An arginine, with a histidine one helical turn before it and a lysine and another arginine one turn after, marked a strongly basic stretch of the target, a MarR-type helix-turn-helix domain protein. All structures and binding outcomes here were computed, with no affinity measurements behind them.

Target sequence: MDAQPRWLDPEQKAAWDSFIRMQETLIGRLSRRVHIDSGMSAADYTVLVSLTERGNGRMRFLDLAKLVEWEKSRMSHQVTRMAKRGLVAREECPDDGRGAFVVATPAGYKAIEEAAPQHVEHVRRLFIDALTPNQLNTLGRLSQRILDHMEKQPD

Starting binder, 66 residues: MRELTREEREFFEVIFKEDAINLGWAASEYIKRKKNGLDSEKTEENFKRYLEEFIELLESYEKALQ

Folding the sequences together gives this model.
């Protein structure tokens, strides 16, 4: 017999639609604020914050691409553009032909240090302040549960 | 004309969309500051940079089709 999809019921659909609209609206508004406040693209901000918060200013190219879940060609394109602007640099890895490092420059550190305080204020205004501490804690637990579930599913 | 691989098509689709959005916001910020009589030199430089990047992307796309 033909397998029908397991369609969402009305409550499931309402919750799903609200989550998707919220996420798309939030990311769009935060990205626009990064442009207004700093002149950076959202992609610029993502690379710099990942390098400075997770990599101590320096990450293998492949680790960075995996961390932000970008295809290698997208990351290579972004790093090339940011290097032309002096925000990052590539360092060749002599031990591993696959793995150059991406390094935040002093200008890159300055850019993220100037942008991050305003970004945090917008994250608070647009998202955090809408929730009680208990609601935020619950959101974190639910989000982690879904991430753990996704890890066990096929691509 | 050469057909793009799936990976090349996905790359260009993503980057064209991102570049178009960034260019639009940069242009809007430049125009807004100029309209309000504010110093617009940095927003103009930013707008021109995104425009140059968009043109370079188009050139890369055309070259990939060769």
């Amino acid at each position: 017999m033909d397998a029908q999809p397991r369609w969402l019921d009305p409550e499931q659909k309402a919750a799903w639609d609200s989550f998707i609209r919220m996420q798309e609206t939030l990311i769009g508004r935060l990205s626009r604020r990064v442009h207004i406040d700093s002149g950076m693209s959202a992609a610029d901000y993502t690379v710099l914050v990942s390098l400075t918060e997770r990599g101590n200013g320096r990450m293998r190219f492949l680790d960075l691409a995996k961390l932000v879940e970008w295809e290698k060609s997208r990351m290579s394109h972004q790093v090339t553009r940011m290097a032309k602007r002096g925000l990052v640099a590539r360092e060749e890895c002599p031990d591993d032909g696959r793995g150059a490092f991406v390094v935040a420059t002093p200008a890159g550190y300055k850019a993220i240090e100037e942008a991050a305080p305003q970004h945090v204020e917008h994250v608070r205004r647009l998202f955090i302040d809408a929730l009680t501490p208990n609601q935020l804690n619950t959101l974190g637990r639910l989000s982690q549960r879904i991430l753990d579930h996704m890890e066990k599913q096929p691509d | 004309m050469r057909e793009l691989t799936r990976e090349e098509r996905e790359f260009f689709e993503v980057i064209f969309k991102e570049d178009a959005i960034n260019l639009g916001w940069a242009a809007s910020e430049y125009i807004k500051r100029k309209k309000n009589g504010l110093d617009s030199e940095k927003t103009e430089e930013n707008f021109k940079r995104y425009l140059e990047e968009f043109i370079e992307l188009l050139e890369s796309y055309e070259k990939a089709l060769q």

That arginine was Arg81. Its side of the target site included Glu71, Ser73, Arg74, His77, Lys84 and Arg85, while the other side comprised helical Ser31, Arg32, His35 and Ile36 and a loop carrying Gly39 and Ser41. The binder laid two helices across this surface. Each mutant was made from the incumbent, the best design up to that point, and compared with it. Edited residues always belong to the binder, and their contact partners to the target.

The first mutant combined E29F and L57Q. Glu29, on the first helix, had rested against Ile36, while Leu57, on the second, had grazed His77 and Arg81. The predicted classification was affinity-reducing. Phe29 reached Arg32 and His35 as well as Ile36, and Gln57 remained peripheral. The contacts did not explain the loss, but touching more of the target was no guarantee of improvement.

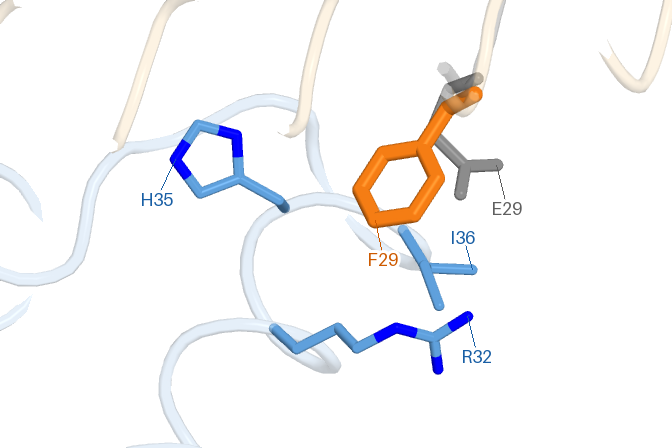
E29F beside target Arg32, His35 and Ile36, with the old side chain gray, the new one orange and target residues blue. Dashes in these pictures mark polar contacts in a single prediction; the text goes by what most predictions agree on, which may be fewer bonds.

Next came E29P, Y50F and E56A. Glu29 had touched Ile36; on the second helix, Tyr50 had lain against His35 and hydrogen-bonded to the Gly39 and Ser41 backbone, and Glu56 had formed a salt bridge with Lys84. The edits produced much looser predicted binding, with no reliable docking. Proline disrupts helices, phenylalanine lacks tyrosine's hydroxyl and alanine has no charge, so any could have contributed.

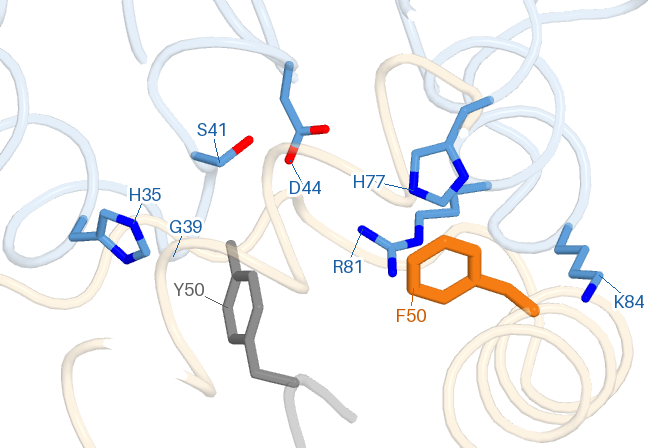
Y50F, overlaid on the earlier pose, near target His35, Gly39 and Ser41.

I15E, D19L and R49Q replaced an isoleucine touching His77, an aspartate paired with Arg81, and an arginine that hydrogen-bonded to the Gly39 backbone while lying against like-charged Arg85. With these applied, binding was presumably reduced. Glu15 took over the Arg81 salt bridge, Leu19 and Gln49 leaned on Arg81 and Arg85 respectively, and binder Glu53 paired with Arg85. The new bridges perhaps could not repay the lost His77 contact and a lost backbone hydrogen bond between Glu53 and Arg81.

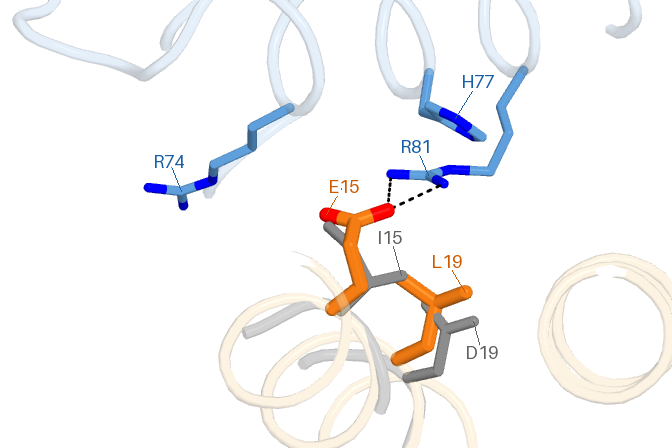
I15E and D19L with target Arg74, His77 and Arg81.

Another mutant carried E29Q, Y50L and E53Q, altering the Ile36 contact, the tyrosine bonded to the target loop, and the glutamate lying along Arg81. It was classed as affinity-reducing in the prediction. Gln29 and Gln53 kept their partners, though the backbone hydrogen bond to Arg81 disappeared. Leu50 only brushed His35 and had no hydroxyl to offer the loop, a plausible source of the loss.

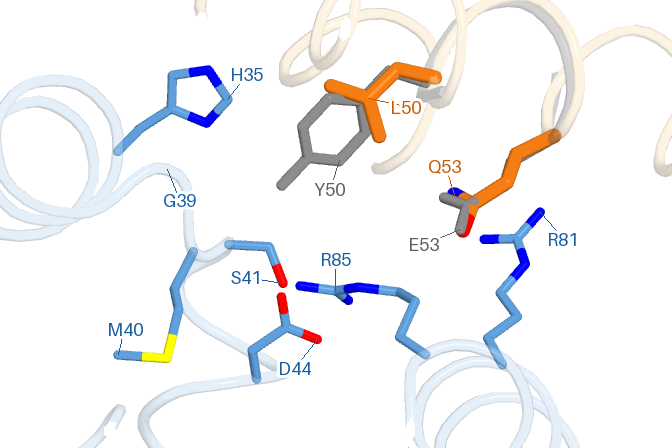
Y50L and E53Q with target His35, Gly39, Ser41 and Arg81.

R49E, E53L and L57K ran along the second helix, where the old residues had met Gly39 and Arg85, Arg81, and the fringes of His77 and Arg81, respectively. Computed binding was far looser than the incumbent's, and the pose was uncertain. Glutamate near Arg85 looked complementary, but the set also removed an acid and added a base near Arg81, which may have outweighed it.

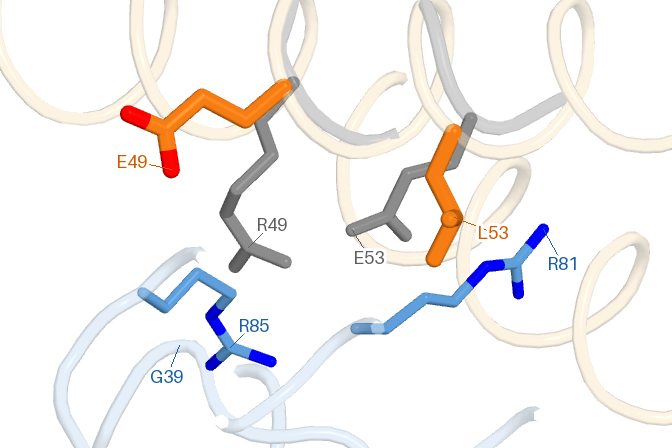
R49E and E53L, overlaid on the earlier pose, near target Gly39, Arg81 and Arg85.

E18G, R49M and E53Y changed the first-helix glutamate bridged to Arg74, along with the neighbors of Arg85 and Arg81. Binding was presumably much reduced, as the mutant found no dependable placement. Losing two acids opposite a basic surface was a likely cost, and glycine also tends to weaken helices.

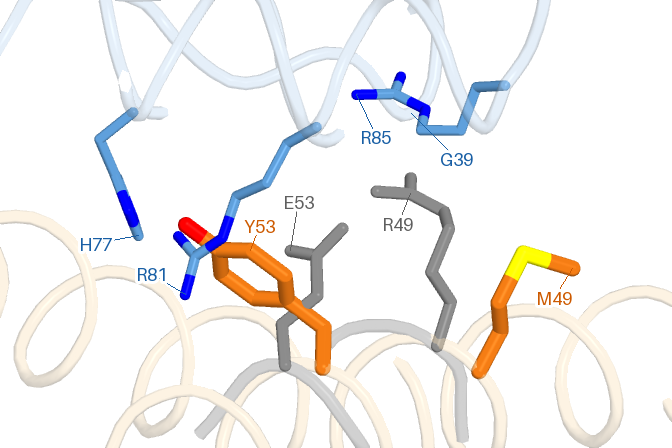
E53Y and R49M, overlaid on the earlier pose, near target Gly39, His77, Arg81 and Arg85.

D19H, N22Q and E29D altered the Arg81 salt bridge, an asparagine hydrogen-bonded to His35, and the Ile36 contact. The predicted classification was strongly affinity-reducing, and the binder's position was unresolved. Histidine is a poor substitute for a carboxylate beside arginine, although the two subtler edits could not be excluded as causes.

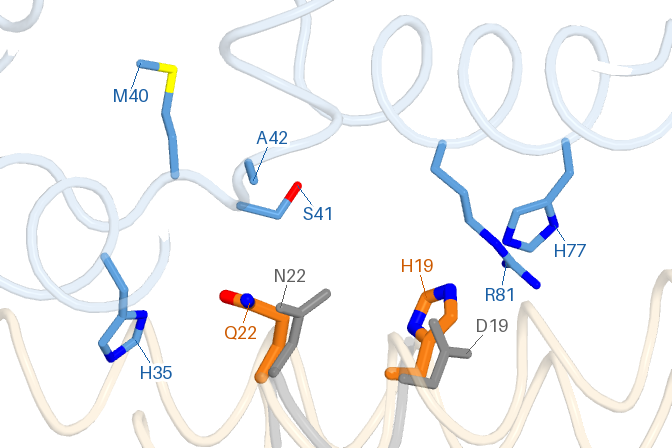
N22Q and D19H near target His35, Ser41, His77 and Arg81.

I15D, E29Q and Y50H replaced the residues touching His77, Ile36, and His35 with its neighboring loop. They produced much looser modelled binding and no trustworthy complex. Aspartate offered little nonpolar surface to His77, and histidine may have been too short to reach the loop as tyrosine had.

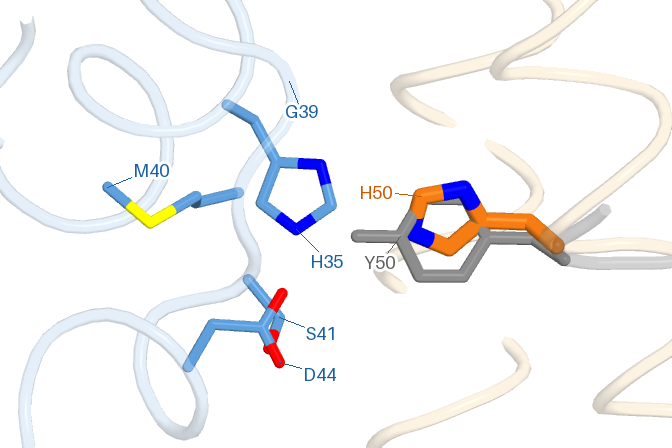
Y50H with target His35, Gly39, Met40, Ser41 and Asp44.

In E10R, E29L and E53N, Glu10 had lacked a steady partner, while Glu29 and Glu53 had met Ile36 and Arg81. With these applied, binding was presumably enhanced, and the mutant became the incumbent. Arg10 formed a salt bridge with Glu71, Leu29 lightly touched Ile36, and Asn53 preserved both the packing and the backbone hydrogen bond with Arg81. Turning an acid into a base near Glu71 was an appealing explanation, though no edit was tested alone.

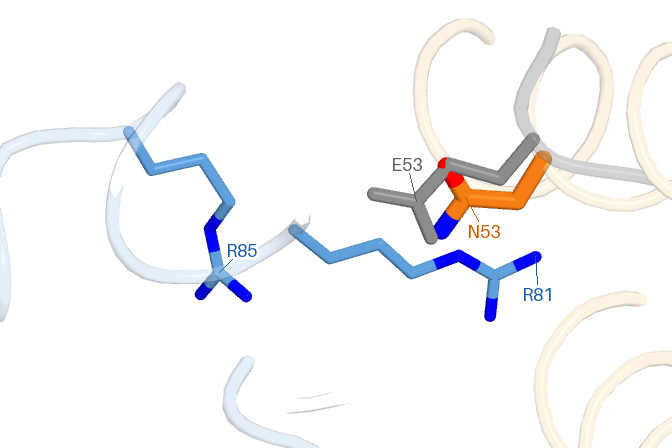
E53N beside target Arg81 and Arg85.

V14I, R49W and L58V followed. Val14 had touched Arg74, Arg49 had bonded to Gly39 beside Arg85, and Leu58 had made no lasting contact. This mutant was predicted to be affinity-enhancing, and all three edits were carried forward. Ile14 stayed on Arg74, Val58 remained uninvolved, and Trp49 spread across Arg81, Lys84 and Arg85. Binder Asn22 also engaged His35 and Ser41, while binder Ala26 lost a backbone hydrogen bond with His35. An indole can lie favorably against long cationic side chains, and may have helped while also relieving repulsion.

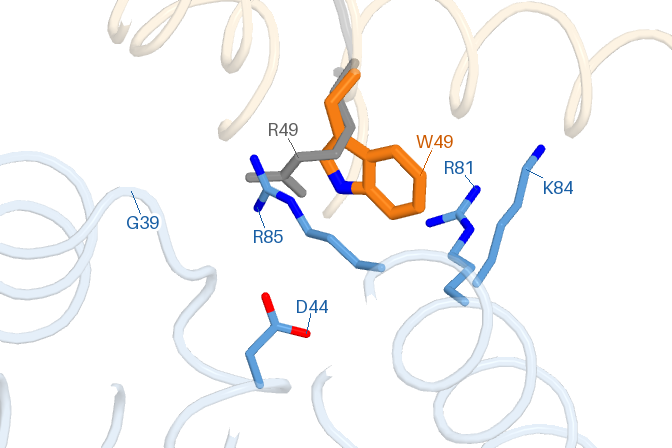
R49W with target Gly39, Asp44, Arg81, Lys84 and Arg85.

N22Q and Y50K changed two partners of His35, both of which also met the target loop. The pair produced looser predicted binding. Gln22 kept its hydrogen bond to His35 but no longer lay against it. Lys50 bonded to Gly39, lost His35 and Ser41, and brought positive charge near Arg85. Poorer packing and repulsion were both plausible costs.

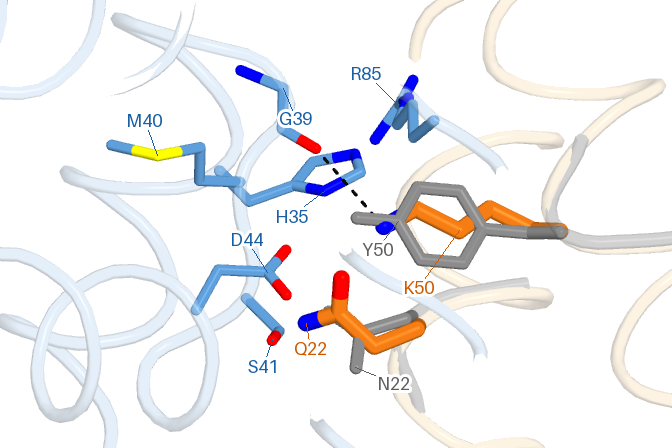
Y50K and N22Q with target His35, Gly39, Ser41 and Arg85.

W25H and W49D replaced both tryptophans, one covering Ser31, Arg32 and His35, the other Arg81, Lys84 and Arg85. Binding was presumably greatly reduced. His25 lost Ser31, Asp49 found no steady partner, and binder Asn46 let go of His35 and Gly39. Opposite charge apparently could not stand in for broad aromatic surfaces, though the two edits were not separated.

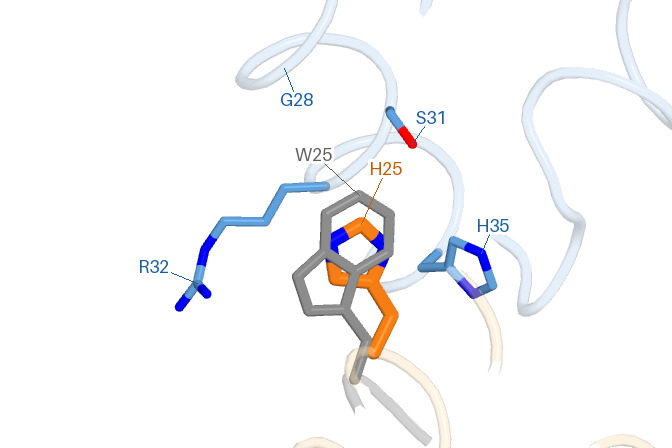
W25H with target Gly28, Ser31, Arg32 and His35.

F11H, E18N and L57M altered the ring lying on Ser73, Arg74 and His77, the Arg74 salt bridge, and a glancing contact with Arg81. The computed classification was strongly affinity-reducing, with no credible pose. Arg74 stood to lose both a hydrophobic neighbor and its counter-charge, which might account for the result.

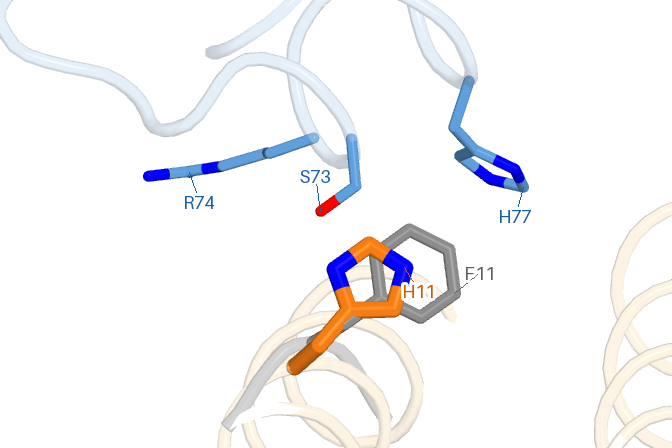
F11H, overlaid on the earlier pose, near target Ser73, Arg74 and His77.

F11D, D19G and L29Y replaced that same ring, the acid paired with Arg81, and the leucine now resting on Ile36. Compared with the incumbent, they produced far looser predicted binding and an unsettled complex. Lost packing and a lost salt bridge were likely reasons, so the tyrosine could not be judged separately.

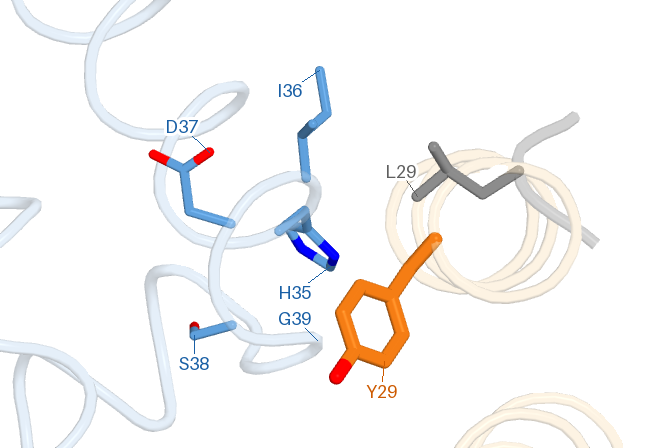
L29Y beside target His35, Ile36, Asp37, Ser38 and Gly39.

In E18M, A26E and E52W, Glu18 had bridged to Arg74, Ala26 had skimmed His35, and Glu52 had had no regular partner. Binding was presumably much reduced, and the binder could not be placed with confidence. Methionine had glutamate's length without its charge, and the larger residue at 26 may also have crowded His35.

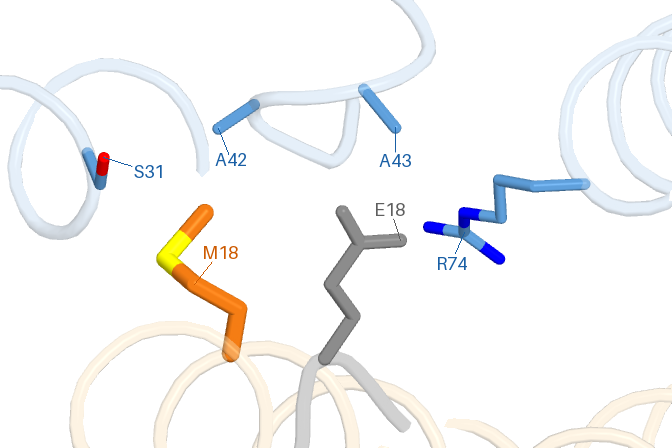
E18M with target Ser31, Ala42, Ala43 and Arg74.

I15V, D19N and A26L changed the contacts with His77, Arg81 and the edge of His35. The mutant was classed as strongly affinity-reducing by prediction, and its docking was unreliable. Asparagine kept aspartate's shape but not its charge, again suggesting a role for the Arg81 bridge, although trimming position 15 or enlarging 26 could also have mattered.

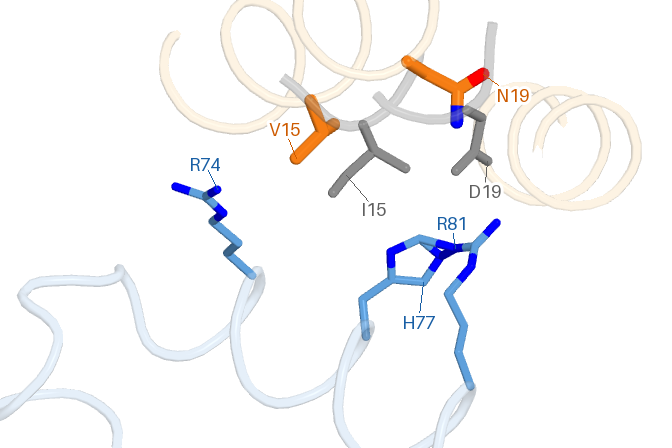
I15V and D19N with target Arg74, His77 and Arg81.

E7A, I15M and E18Y replaced an acid near like-charged Glu71, the isoleucine on His77, and the acid paired with Arg74. They produced much looser modelled binding. Ala7 made no steady contact and Met15 still met His77, but Tyr18 only grazed Arg74. The missing salt bridge was the likeliest cause, since every mutant lacking Glu18 had fared far worse, albeit always with other edits.

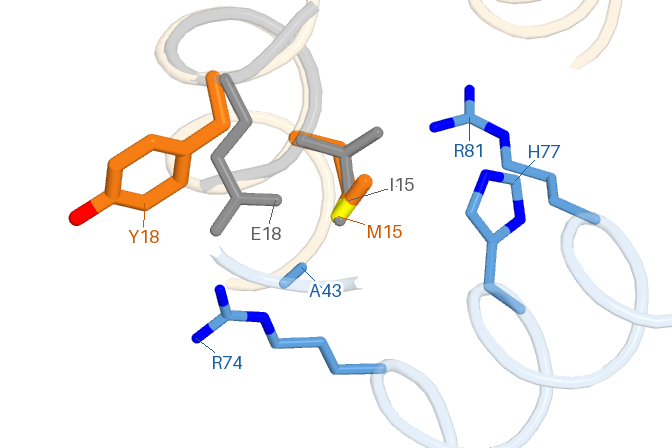
I15M and E18Y with target Ala43, Arg74, His77 and Arg81.

E13D and S60M changed one residue on each helix, neither in steady contact with the target. With these applied, binding was presumably enhanced, and the mutant became the incumbent. Asp13 still had no partner, whereas Met60 reached His77. Added nonpolar packing on that ring probably helped, though an indirect effect of Asp13 remained possible.

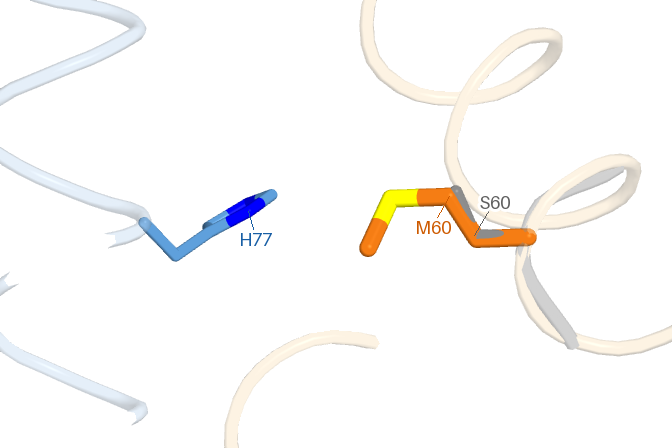
S60M beside target His77.

This mutant was the overall best, predicted to bind far better than the start and with a confidently modelled interface. It carried E10R, E13D, V14I, E29L, R49W, E53N, L58V and S60M.

Final binder: MRELTREERRFFDIIFKEDAINLGWAASLYIKRKKNGLDSEKTEENFKWYLENFIELVEMYEKALQ

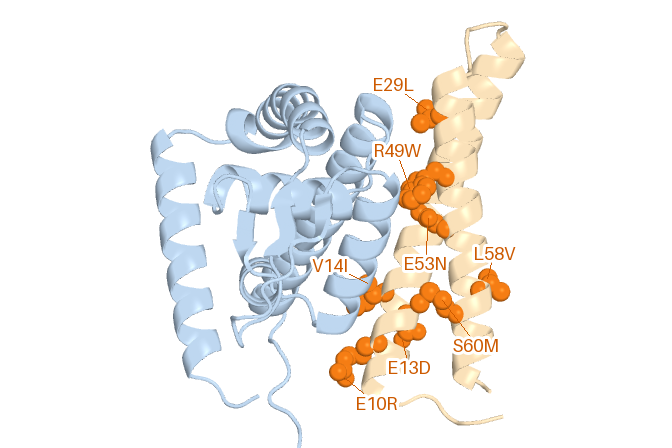
The final complex, with the target pale blue, the binder pale orange and side chains that differ from the start as orange spheres.

Because edits always came in groups, the lessons were inferences. The predictions favored matched charges: binder Glu18, Asp19 and Glu56 facing target Arg74, Arg81 and Lys84, and binder Arg10 facing Glu71. They also favored broad aromatic side chains, with binder Phe11 on Arg74 and His77, Trp25 on Arg32 and His35, Trp49 across Arg81, Lys84 and Arg85, and Tyr50 reaching from His35 to the loop backbone. Nonpolar binder residues suited target Arg74 (Ile14), His77 (Ile15 and Met60) and Ile36 (Leu29), while the binder's short amides at 22, 46 and 53 supplied hydrogen bonds.

The predictions disfavored mutants that removed the acids at binder positions 18 or 19, replaced Tyr50, shrank the other interface rings, added lysine opposite the basic helix, or put proline or glycine into the first helix. Simply adding acid was not favored either: in these models, the basic surface was best met by well-placed carboxylates together with aromatic cover.